Client: How does a small protein grip a surface where bulky aromatic and aliphatic side chains lie beside charged ones? That is the problem posed by this site on the Antitoxin Xre/MbcA/ParS-like toxin-binding domain-containing protein from Roseobacteraceae.

The target sequence, possibly a single domain, is: MTEAGDVYPLPTDIATRLSELGMTGAAHTESVKFVYSLRKWTGDTDAAFEWFSELPLPSFGGRTAADLVREGRVDAVKGYIERVATGGFA

The starting design, a 92-residue minibinder, is: SLSEKEIERLIIAIYSERIAEEFAKNLEAAERAFEELYKVLLNFPKEKALKIFRNAFINILAEMEARGYDPKKYAKDVLRFYEEVEKRIEER

Consultant: All structures and binding effects here are inferred by computation, not observed. The binder's third helix lies across a hydrophobic patch that includes target L38, W41, W51, Y80, I81 and V84. Its first helix reaches target E50, E54 and the loop around P56, while its fourth approaches target R83. We compare each step with the template, the best design so far.

Client: What's the likely effect of I to S at position 58?

Consultant: Likely a large loss in binding, so the template stays. Binder I58 nestles against target L38, W41 and W51, whereas the S58 design has no reliable docked position. A small hydroxyl-bearing side chain probably leaves this greasy hollow unfilled.

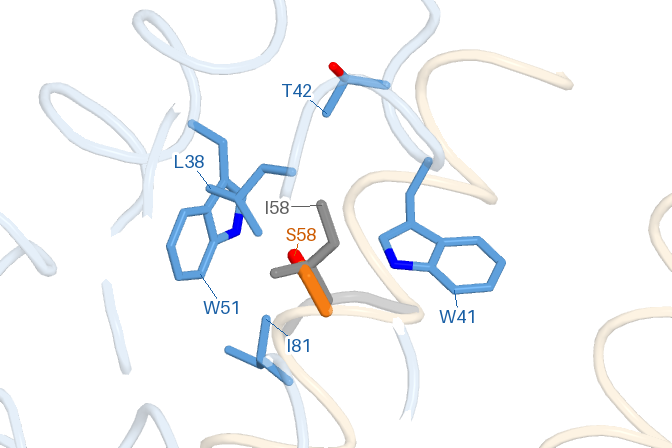
I to S at position 58, overlaid on the earlier pose near target L38, W41 and W51, with the old side chain gray, the new one orange and target residues blue. Here and below, any dashes link polar atoms that lie close in one sampled model; the discussion ignores those that don't recur across predictions.

Client: What would you expect from I to P at position 58?

Consultant: Expect much weaker binding, and no change of template. The fit against target L38, W41 and W51 again gives way to an uncertain placement. P is nonpolar, but it has less reach than I and lacks the backbone NH that a helix needs, so both packing and helix shape may suffer.

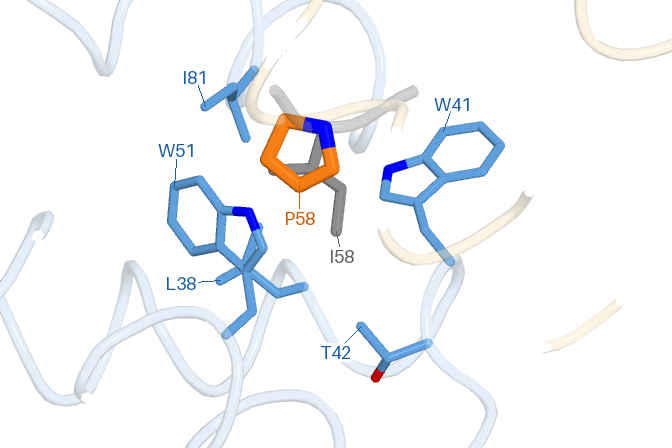
I to P at position 58, overlaid on the earlier pose beside target L38, W41 and W51.

Client: Is binding lower or higher after R to K at position 9?

Consultant: Higher, by prediction, and this becomes the template. Binder R9 forms a salt bridge with target E54 and rests against P56. K9 does the same and also lies against E54. The positive charge is preserved, and the slimmer side chain may settle more closely beside its partner.

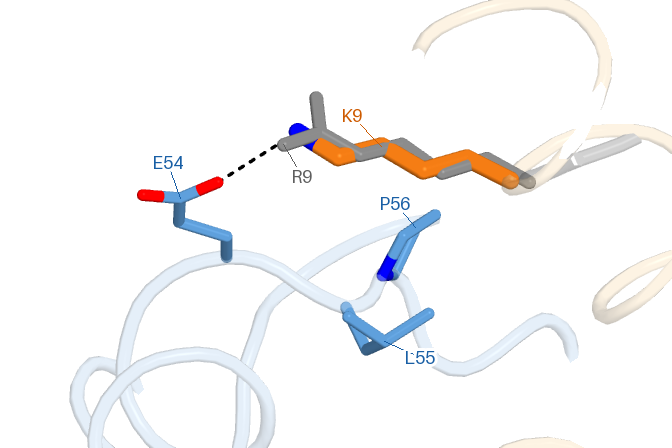
R to K at position 9, with target E54, L55 and P56.

Client: What's the likely effect of F to M at position 57 together with Y to F at position 74?

Consultant: Likely a large loss, so neither is kept. In the template, binder F57 leans on target W41 and binder Y74 only grazes target Y80. The variant cannot be placed with confidence. Losing a flat ring beside W41 could matter, as could losing the hydroxyl at 74, but this pair cannot separate them.

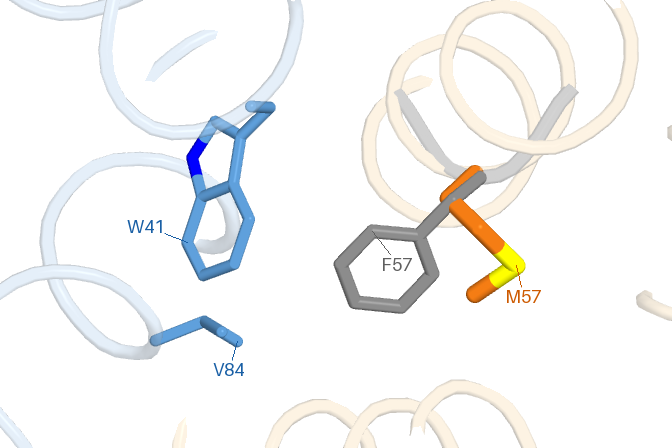
F to M at position 57, overlaid on the earlier pose near target W41 and V84.

Client: What would you expect from Y to M at position 74 alone?

Consultant: Expect far weaker binding, and the template stands. No dependable pose emerges, which the faint contact between binder Y74 and target Y80 doesn't explain. Y74 may help support the binder's own fold. Both M and F lack its hydroxyl, so the previous loss need not come from position 57.

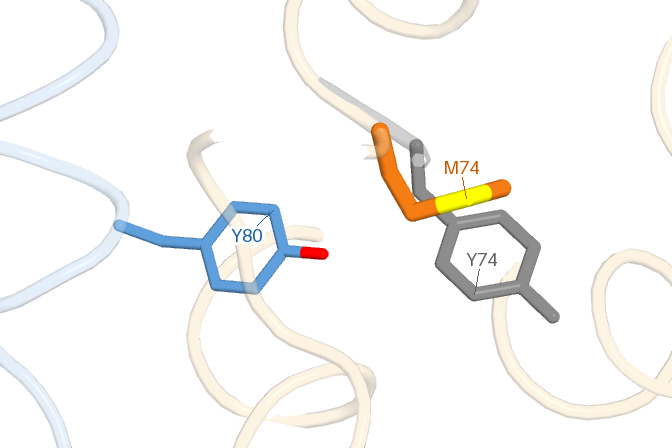
Y to M at position 74, overlaid on the earlier pose near target Y80.

Client: Is binding lower or higher after I to V at position 58 plus Y to W at position 69?

Consultant: Predicted to be much lower, so both are dropped. Binder I58 touches target L38, W41, W51 and I81 in this template, while binder Y69 just brushes target Y80. The variant's placement is uncertain. V is one carbon smaller than I and may underfill the hollow, consistent with S and P, but the bulky W in the binder's loop could also be responsible.

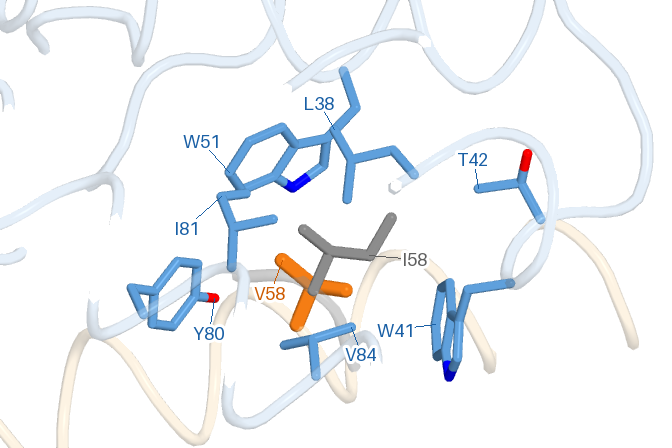
I to V at position 58, with target L38, W41, W51 and I81.

Client: What's the likely effect of Y to L at position 69 with P to W at position 71?

Consultant: Likely a large loss, leaving the template as it is. Binder Y69 has little contact to lose, but binder P71 sits against target Y80 and R83, and the variant finds no convincing pose. Replacing a compact, rigid ring with W could crowd that spot, though the two mutations are not separated here.

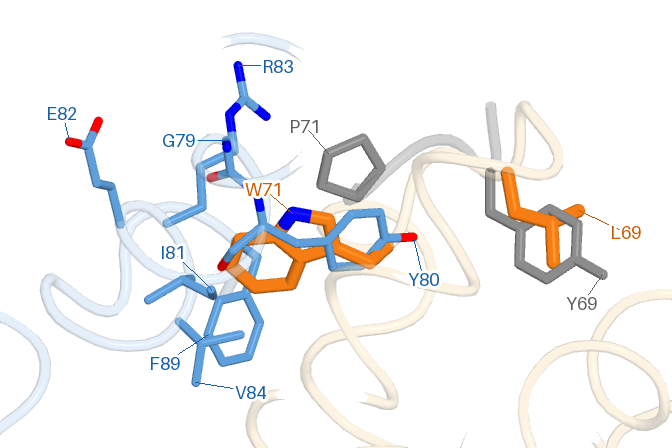
P to W at position 71 and Y to L at position 69, overlaid on the earlier pose near target Y80, R83 and V84.

Client: What would you expect from N to S at position 55?

Consultant: Expect weaker binding, so N stays in the template. Binder N55 lies against target W51, whereas S55 scarcely reaches it. Both are polar, which suggests the cost comes from covering less of the aromatic ring.

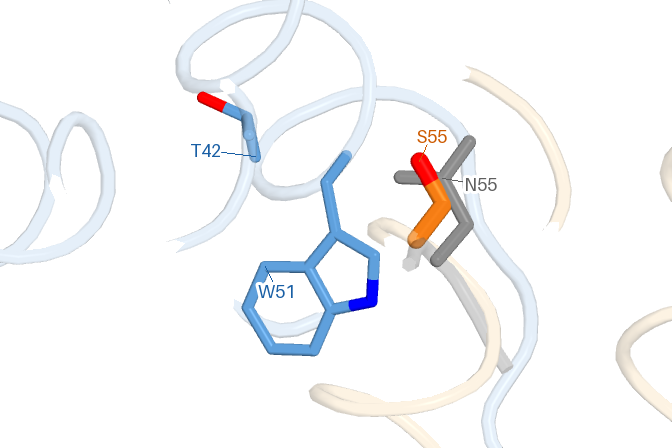
N to S at position 55, with target T42 and W51.

Client: Is binding lower or higher after P to I at position 71?

Consultant: Much lower, as modelled, and the mutation is not kept. Binder P71's seat against target Y80 and R83 gives way to an unreliable pose. With no second mutation involved, this points to P itself. It may fit the space and shape the start of the fourth helix in a way neither I nor W can.

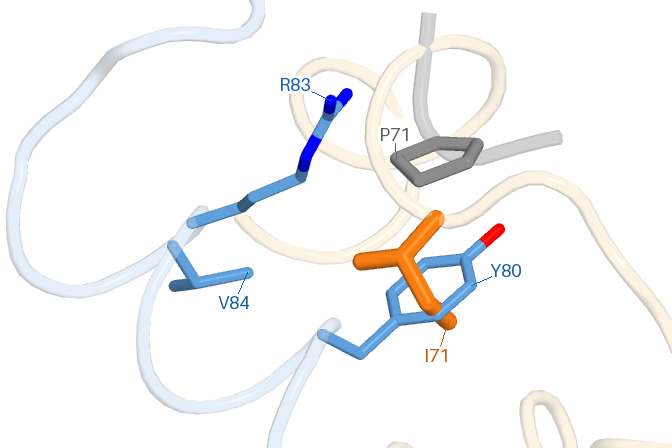
P to I at position 71, overlaid on the earlier pose near target Y80, R83 and V84.

Client: What's the likely effect of N to L at position 55 with K to D at position 72?

Consultant: Likely a gain, and both enter the template. Binder L55 keeps the contact with target W51, now through a nonpolar side chain. Binder K72 hardly meets target R83 or F89, but D72 forms a salt bridge with R83, replacing a like charge with an opposite one. Elsewhere, binder E65 gains contact with target A76 and a hydrogen bond to the G79 backbone, while binder L79 loses target V84. Either mutation, or both, could supply the benefit.

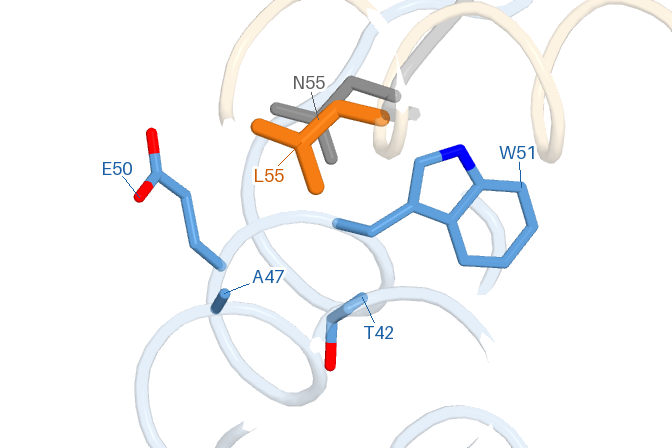
N to L at position 55, with target T42, A47, E50 and W51.

Client: What would you expect from A to V at position 13 with Y to L at position 69?

Consultant: Expect stronger binding, probably, making this the new template. Binder A13 barely reaches target P56 and P58, while V13 presses against both, plausibly filling a nonpolar gap. Binder L69 makes a backbone hydrogen bond to target Y80, which Y69 only skims, and binder Y74 now rests against Y80 too. The credit cannot be divided, but L69 is evidently tolerated here, which casts more suspicion on W71 in the earlier pair.

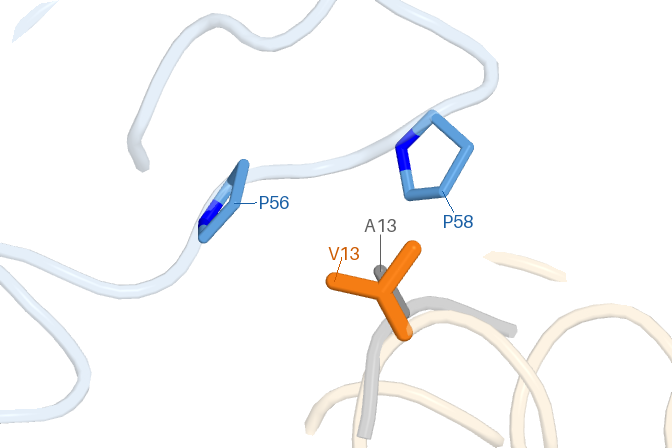
A to V at position 13, with target P56 and P58.

Client: Is binding lower or higher after L to F at position 61 plus Y to F at position 74?

Consultant: Predicted to be far lower, so the template holds. Binder F61 touches target Y80, I81 and V84 just as L61 does, and binder F74 still meets Y80. Binder A62 gains target L57, but binder F57 loses target V84 and binder D70 loses its backbone hydrogen bond to Y80. The larger ring at 61 may nudge its neighbours away. However, every variant replacing Y74 so far fares badly, so that mutation is also suspect.

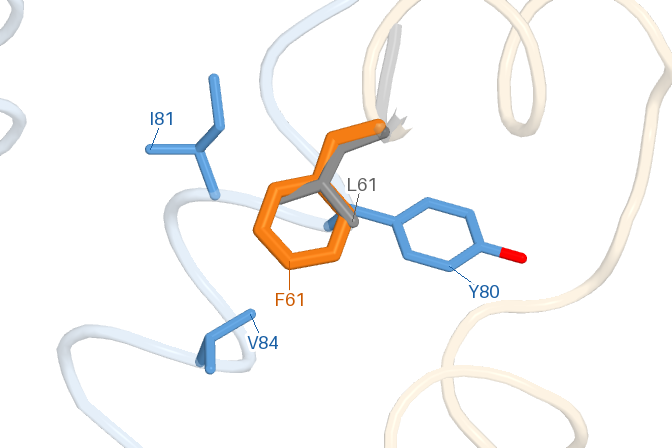
L to F at position 61, with target Y80, I81 and V84.

Client: What's the likely effect of D to E at position 72?

Consultant: Likely a loss, so D remains. Both side chains form a salt bridge with target R83, so the contacts don't account for the difference. The longer, more flexible E may pay more to hold the same pairing.

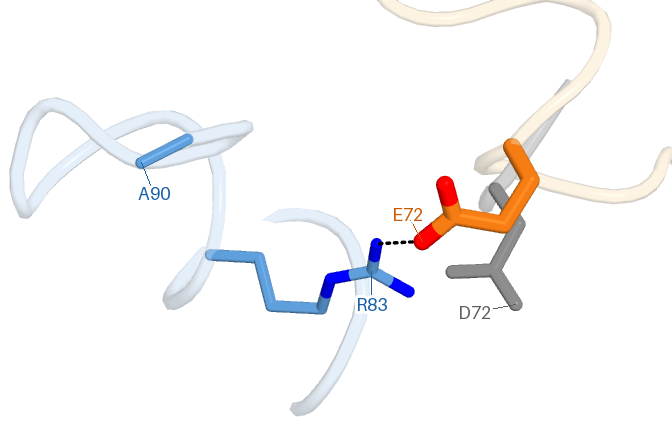
D to E at position 72, with target R83 and A90.

Client: What would you expect from E to A at position 65?

Consultant: Expect stronger binding, probably, and the template takes it up. Binder E65 touches target A76, V77, G79 and Y80 and hydrogen-bonds to the backbone of K78, G79 and Y80. A65 keeps only a contact with Y80. Binder A62 gains target L57 and binder A75 gains target V84, while binder F57 loses V84, and binder L61 and D70 lose their links to Y80. So many lost contacts hardly explain a gain. Perhaps burying a charge there costs more than its hydrogen bonds repay, and A also favors a helix.

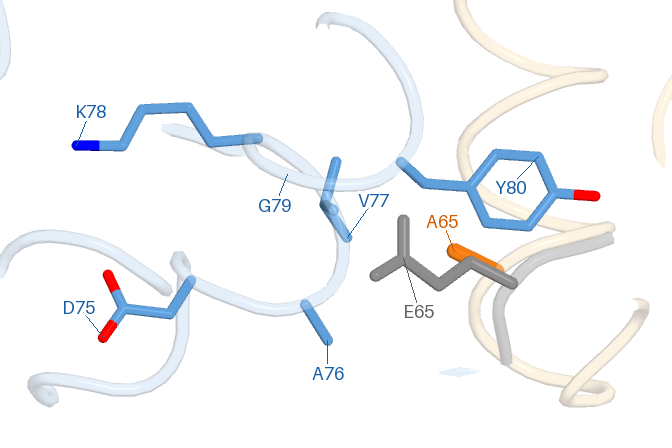
E to A at position 65, with target A76, V77, K78, G79 and Y80.

Client: Is binding lower or higher after N to Y at position 59 with A to P at position 62?

Consultant: Much lower, by prediction, so neither is adopted. Binder N59 hydrogen-bonds to target W51 and the P56 backbone. Y59 keeps the backbone bond but trades the other for nonpolar contact with target W51, L55, L57 and P58. Binder A62 sits against target L57 and V77, whereas P62 meets Y80, R83 and V84 as the pose shifts. Despite some new contacts elsewhere, binder R54 and I58 lose target W41, and binder L61 loses I81. Extra bulk, a kink in the helix, or both may pry the binder from its seat.

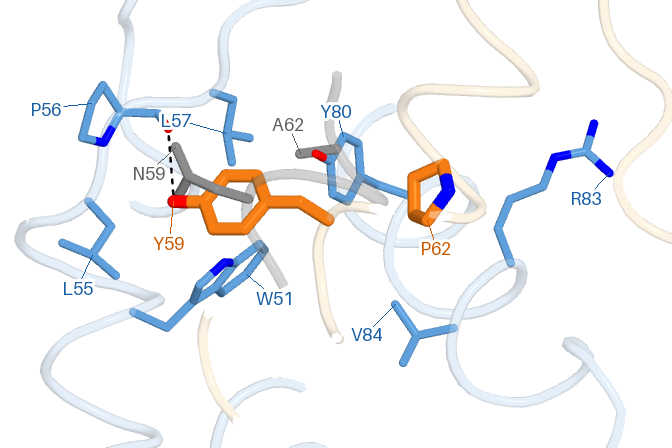
N to Y at position 59 and A to P at position 62, with target W51, P56, L57, Y80 and V84.

Client: What's the likely effect of F to D at position 57 with M to K at position 64?

Consultant: Likely a large loss, and the template is unchanged. Binder D57 still meets target W41 and binder K64 still meets target Y80, but binder A75 and L79 both lose target V84. Each mutation puts a charge where a nonpolar side chain covers an aromatic ring, which is probably costly, though their shares are unknown.

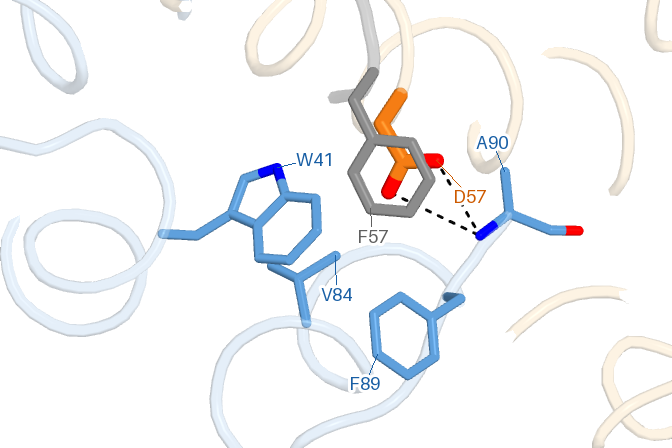
F to D at position 57, with target W41, V84 and F89.

Client: Which design comes out best overall?

Consultant: The template carrying K9, V13, L55, A65, L69 and D72. Its predicted binding is far better than the starting design's, and its modelled interface is confident.

Its sequence is: SLSEKEIEKLIIVIYSERIAEEFAKNLEAAERAFEELYKVLLNFPKEKALKIFRLAFINILAEMAARGLDPDKYAKDVLRFYEEVEKRIEER

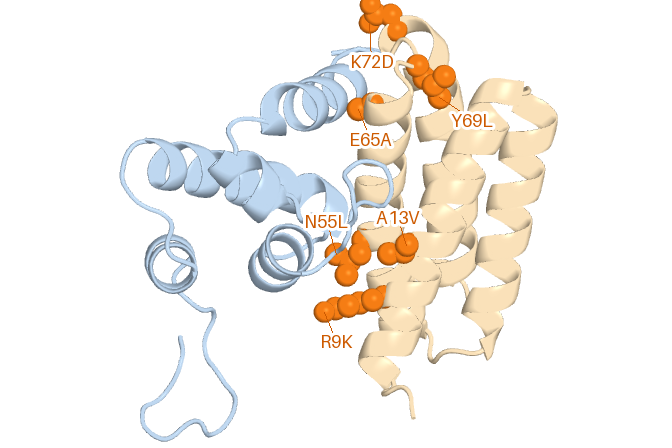
The final complex, with the target pale blue, the binder pale orange and side chains that differ from the start as orange spheres.

Client: So what does this target want from a binder?

Consultant: The predictions favor a close-fitting nonpolar core on the binder's third helix. I58 fills the hollow by target L38, W41 and W51, with binder F57 against W41, L61 against I81 and V84, and M64 against Y80. Binder N59 adds hydrogen bonds to target W51 and P56. Of these, only position 58 is tested alone.

Around that core, they favor binder K9 opposite target E54, the short acidic D72 opposite target R83, a small A65 beside target Y80, and keeping binder P71 and Y74. Nonpolar binder V13 by target P56 and P58, L55 by target W51, and L69 in the binder's loop are also favored, though each arrives as part of a pair.

They argue against shrinking binder I58, putting S at 55 or replacing P71 or Y74. On the evidence of paired mutations, they also discourage P within the third helix, extra bulk at 59 or 61, and charges at 57 or 64 against the target's aromatic rings.